The target is a YqcC-like domain-containing protein from Shewanella.

Target sequence: MSLYTEKQLRLIEAELKRLQLWQDQPPSAEAMADPTPFACESMTFEQWLQFIFLPKMGEIIAVNGALPSQIALTPMAEHVWQGRAEMRVLITIINQLDEHLSGSN

Starting minibinder sequence: MKKKLSKKVRKKVKKLKKAFLKSFDKGAEAAKELAEEEGTEEAIELYEAFKKAAKLDHDERFFQYSYIFKLIKKLLN

Here is the predicted structure of the unmutated complex.
């Protein structure tokens, strides 16, 4: 289990809060059940990070489960946040996480 | 070596991207057709990634979805 991974997850949460993208209200039950990739028909990528990705990663870490080696969030982050310079720090944090998980030996 | 995909192939990959984000199954259909028509290692790898994701439960697919999207963007570069 990687302490670096846990740190990067906390940084994602902190950056979402700094950008005022962290929500108190979860998406509807219908949105949470959306079968589309990234639930993209029902929620934003930042909502998906907060309500699906971060909790799932936390669950895996809590049971000392194997973290995925093929996760690659950076292309989607760059796609959805294209042209939004304020998102650069968050994209960097996500990229560092991707590189750690894919390059971790 | 810099390679630009043909206009026809780029259009197919853009349509595949759009289909994938709306429906995993439609994305997989488009990826199968692309792999059959083009036969490139990249197109085959993309379809194989869809097949792998189809074997996972919906809650577990999101890791593979991110990888699929990476492969799509790589084809468009």

All structures and binding effects described here are computed, not measured.

Here F24L, F62Y and S66D are examined together. Predicted binding is greatly diminished. In the starting binder, Phe24 grazes target Pro37, Phe62 lies against target Trp48, Phe53 and Lys56, and Ser66 touches target Phe38 and Ala72, hydrogen-bonding to the latter's backbone. The variant cannot be placed reliably. Burying a charge at position 66 may be costly, but this step does not separate the replacements.

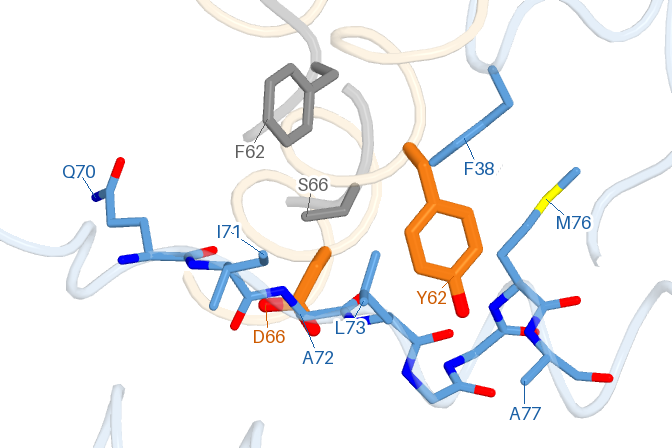
S66D and F62Y laid onto the earlier pose near target Phe38, Ile71 and Ala72, with old side chains gray, new ones orange and target residues blue. In every panel, a dashed line is a polar contact in that particular model; the text goes by what most predictions agree on, which may be fewer bonds.

For the binder carrying F20Y, L21K and S66F, the modelled association is strongly disfavored relative to the running best. Binder Phe20 and Leu21 originally meet target Pro37 and Cys40, respectively, and no dependable pose replaces that arrangement. Added polarity at these contacts or crowding at position 66 could be responsible.

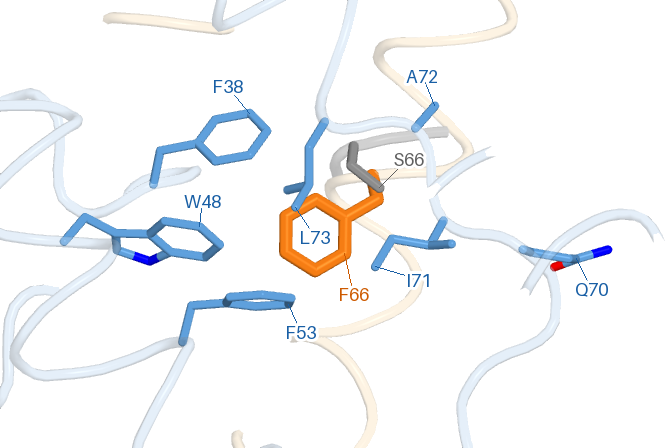
S66F beside target Phe38, Trp48 and Ala72.

The combination of D59W, S66L and Y67D is predicted to compromise affinity. It replaces binder side chains that brush target Lys56, bond to target Ala72 and rest on target Gln70, respectively. Without a trustworthy pose the cause remains open, and the starting design stays the running best.

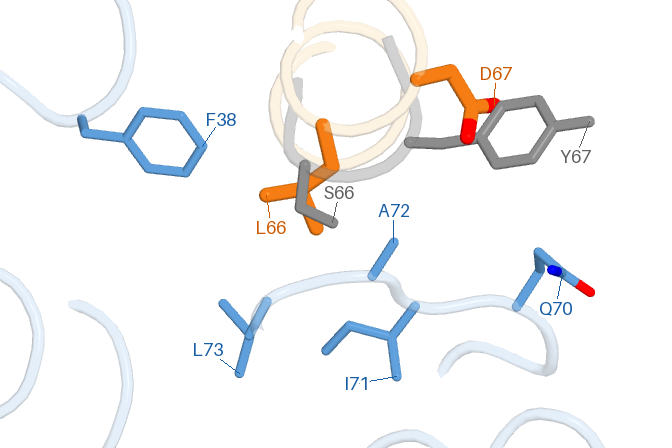
S66L and Y67D near target Phe38, Gln70 and Ala72.

The interaction made by the S66T variant gains predicted strength over the running best. Like serine, binder Thr66 contacts target Phe38 and Ala72 and makes the backbone hydrogen bond. Its extra methyl group probably fills the site better while preserving the hydroxyl. S66T is carried forward.

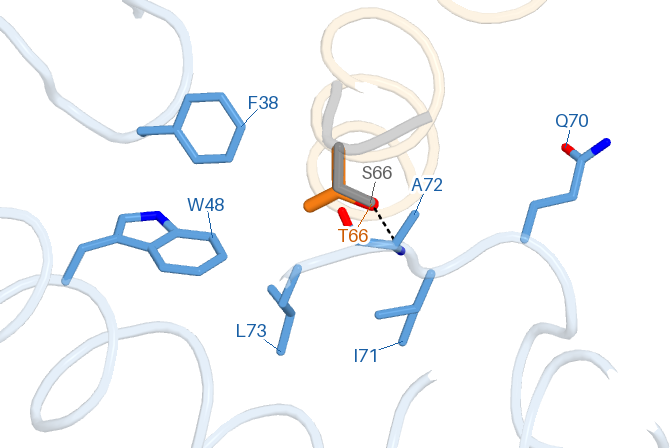
S66T among target Phe38, Ala72 and Leu73.

Here K70Y is examined. Computed binding is diminished by it. Binder Lys70 lies along target Ala72 and Pro75, whereas tyrosine reaches target Pro75, Met76 and His79, and the pose shifts. Binder Lys17 gains a salt bridge to target Glu41, and binder Glu60 hydrogen-bonds to target Ser69. However, binder Thr66 loses both its bond and its packing with target Ala72, and binder Tyr67 leaves target Gln70. These losses seem to outweigh the gains, and Lys70 stays.

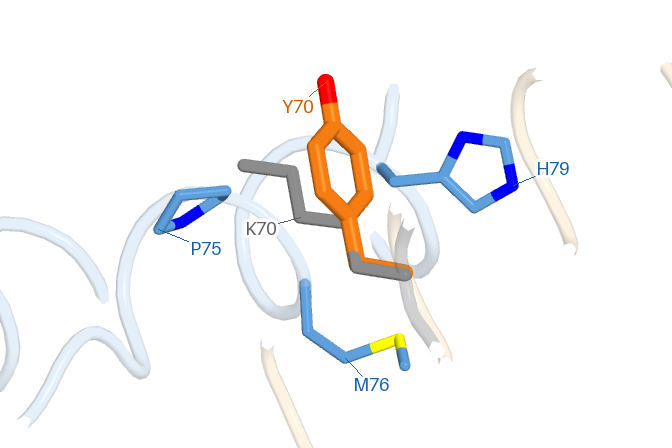
K70Y near target Pro75, Met76 and His79, with the old binder laid onto the new pose.

For the binder carrying K73M, the predicted association is favored over the running best. Binder Lys73 rests on target Pro75, while methionine only skims that residue and target His79. Binder Thr66 also picks up target Ile71. Removing a charge beside a nonpolar patch may help, though such light contacts do not settle the matter. K73M is kept.

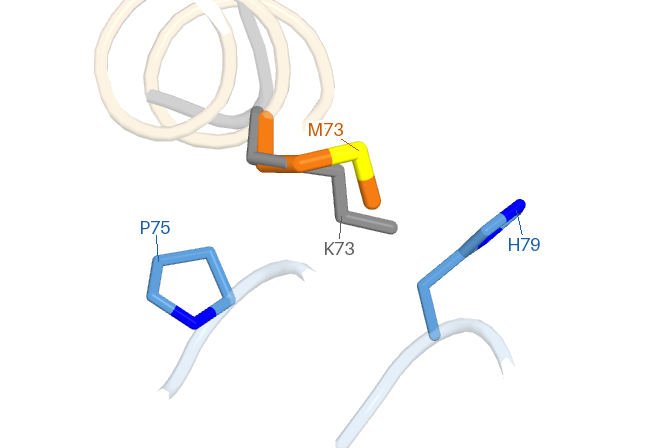
K73M beside target Pro75 and His79.

The F24A replacement boosts modelled affinity. The large ring of binder Phe24 hardly reaches target Pro37, yet alanine sits against it, suggesting that less bulk allows a closer fit. Elsewhere, binder Asp59 settles against target Lys56 and binder Thr66 gives up target Ile71. F24A joins the running best.

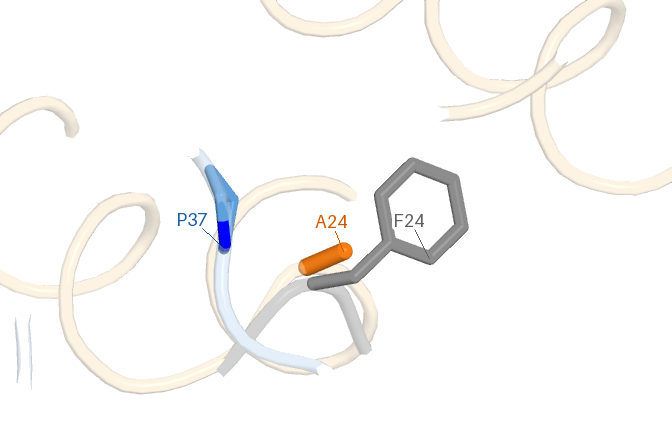
F24A next to target Pro37.

The interaction made by the L21Q variant loses much of its predicted strength against the running best. Binder Leu21 fits against target Phe38 and Cys40, but glutamine makes only glancing contact with target Thr36, Pro37 and Cys40. Binder Asp59 and Met73 also lose contacts. A polar amide appears to be a poor substitute on this hydrophobic patch, and Leu21 remains.

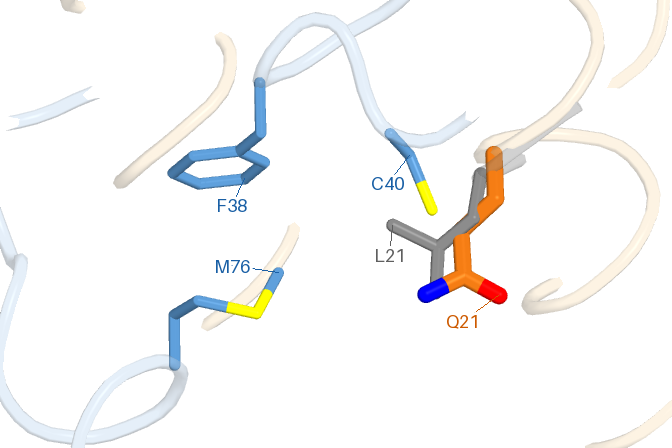
L21Q near target Phe38, Cys40 and Met76.

Here K17M is examined. Predicted binding is essentially unaffected by it. Either side chain leans on target His79, so the contact probably depends on a long aliphatic chain more than on charge. The binder retains Lys17.

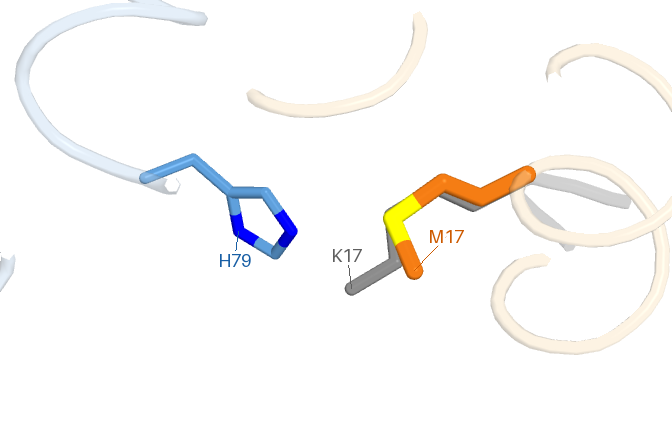
K17M beside target His79.

For the binder carrying K22R, the computed association is on par with the running best. Lysine and arginine both just reach target Thr36 and Glu41, as suits a conservative change at the rim. An added contact between binder Phe63 and target Lys56 brings no clear benefit, and the replacement is dropped.

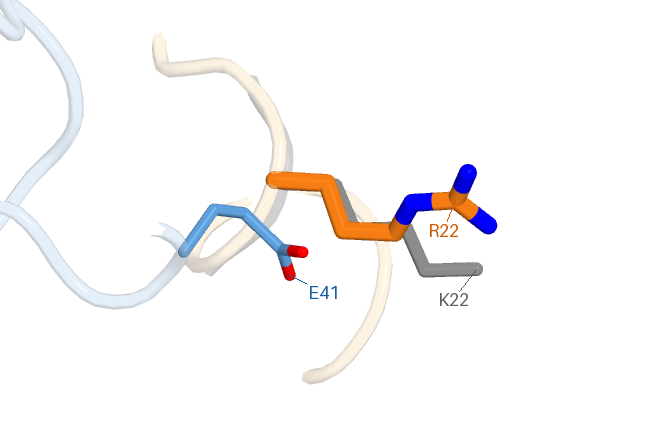
K22R near target Glu41.

The F69S replacement is predicted to compromise affinity severely. Binder Phe69 spans target Phe38, Pro75, Met76 and His79, and with serine the complex has no reliable arrangement. A small polar side chain presumably cannot cover this largely nonpolar surface. Phe69 is retained.

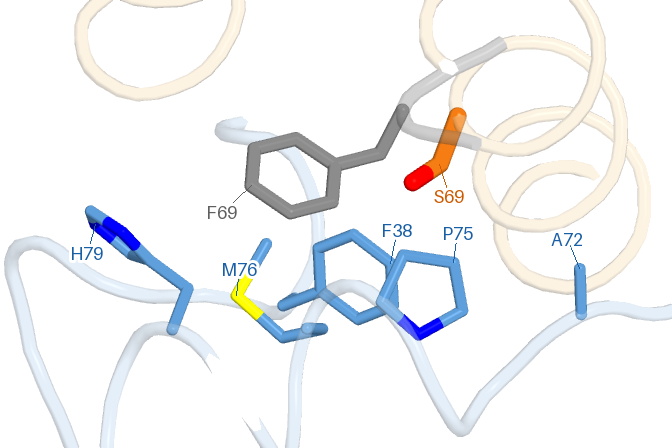
F69S among target Phe38, Pro75, Met76 and His79.

The interaction made by the F69R variant is modelled as far weaker than that of the running best. Arginine still meets target Phe38 and Met76 but misses Pro75 and His79. Binder Met73 also leaves target Pro75, and binder Asp59 approaches the like-charged target Glu59. New contacts from binder Gln64 and Tyr65 do not compensate. Together with the serine result, this suggests that the site needs a broad hydrophobic face, which length alone cannot supply. Phe69 again stays.

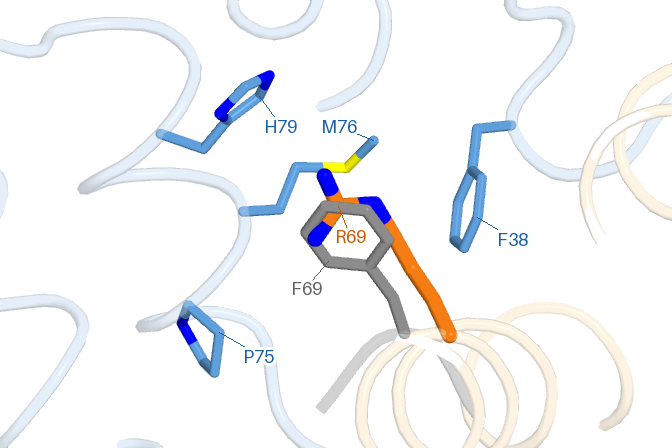
F69R among target Phe38, Pro75, Met76 and His79.

Here the reversion T66S is examined. Expected binding is diminished by it. Both residues touch target Phe38 and Ala72 and keep the backbone hydrogen bond, so the contact partners do not explain the difference. The result agrees with the earlier inference that the methyl group improves the fit, and the binder keeps Thr66.

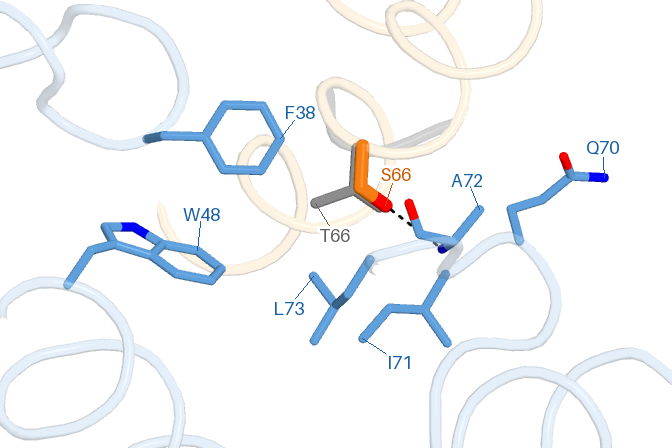
T66S among target Phe38, Ala72 and Leu73.

For the binder carrying L21Y, the predicted association is strongly disfavored relative to the running best. Tyrosine holds on to target Cys40 but trades target Phe38 for Met76, while binder Met73 loses target Pro75. Glutamine also forfeits Phe38, so a compact nonpolar fit against that ring may be what matters. Leu21 stays in the binder.

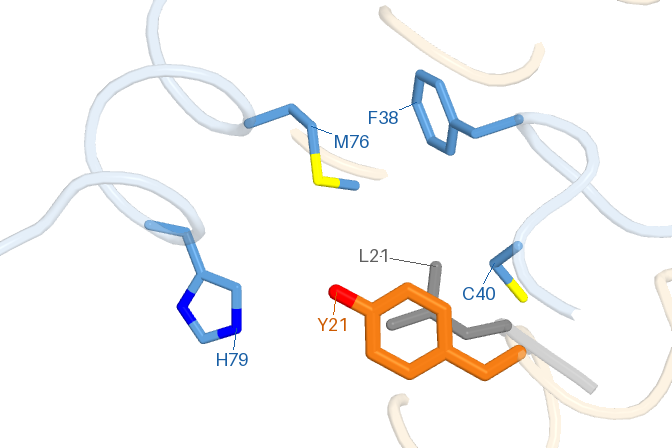
L21Y near target Phe38, Cys40 and Met76.

The combination of A28G, D57P and F62L boosts predicted affinity. Binder Leu62 keeps the phenylalanine's contacts with target Trp48 and Lys56 but not Phe53, and binder Phe63 gains target Lys56. Binder positions 28 and 57 have no lasting contact with the target before or after. Leucine may fit more easily, or proline may stiffen the binder loop, but no single replacement can be credited. All three are carried forward.

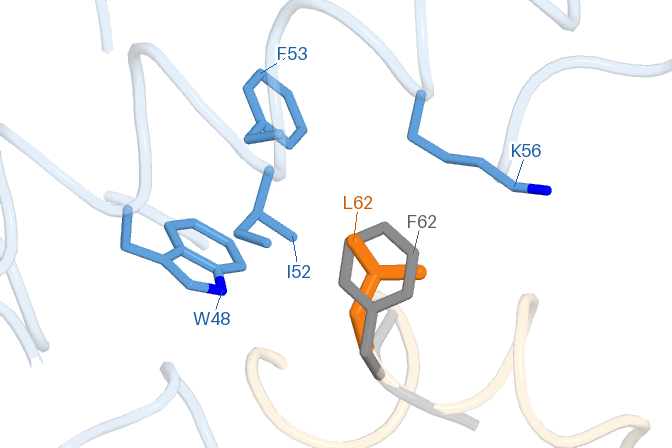
F62L beside target Trp48, Phe53 and Lys56.

The interaction made by the K22R variant of this updated binder keeps about the predicted strength of the running best. Where binder Lys22 only brushes target Thr36 and Glu41, arginine now forms a salt bridge with Glu41. Such a pair at the rim may earn little because water competes for both charges. The replacement is not adopted.

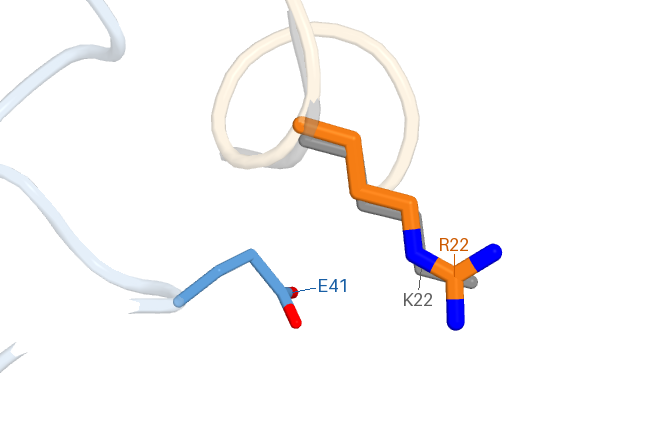
K22R beside target Glu41.

The best design overall carries F24A, A28G, D57P, F62L, S66T and K73M. It is predicted to bind far better than the starting design, with a confidently modelled interface.

Final sequence: MKKKLSKKVRKKVKKLKKAFLKSADKGGEAAKELAEEEGTEEAIELYEAFKKAAKLPHDERLFQYTYIFKLIMKLLN

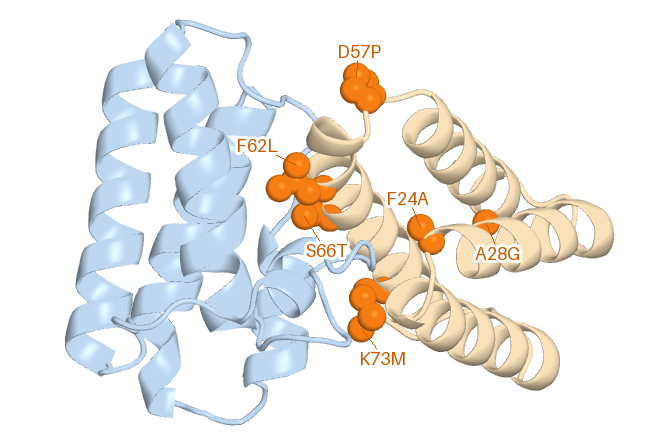
The whole final complex, with the target pale blue, the binder pale orange and side chains that differ from the start as orange spheres.

The predictions favor a mostly hydrophobic interface carried by the binder's fourth helix. Binder Thr66 pairs a hydrogen bond to the backbone of target Ala72 with packing on target Phe38, Ala72 and Leu73, and it outperforms serine in both directions of exchange. Binder Phe69 supplies an aromatic face for target Phe38, Pro75, Met76 and His79. Binder Leu62 covers target Trp48 and Lys56, while binder Phe63, never varied, sits among target Phe53, Lys56, Met57, Ile60, Pro68 and Ile71.

On the target loop containing Pro37, Phe38 and Cys40, the favored binder residues are leucine at 21 and a small alanine at 24, supported by Phe20 and Tyr65. Around the edge, binder Asp59 forms a salt bridge with target Lys56, and binder Lys52 and Tyr67 meet target Gln70. Lysine is preferred to tyrosine at binder position 70, and methionine to lysine at 73, while the replacements tried at 17 and 22 matter little.

The predictions argue against polar or charged side chains at binder position 69, glutamine or tyrosine at 21, and changes that pull Thr66 away from the target backbone. Charged or bulky residues at 66 are also suspect, although they appear only alongside other replacements.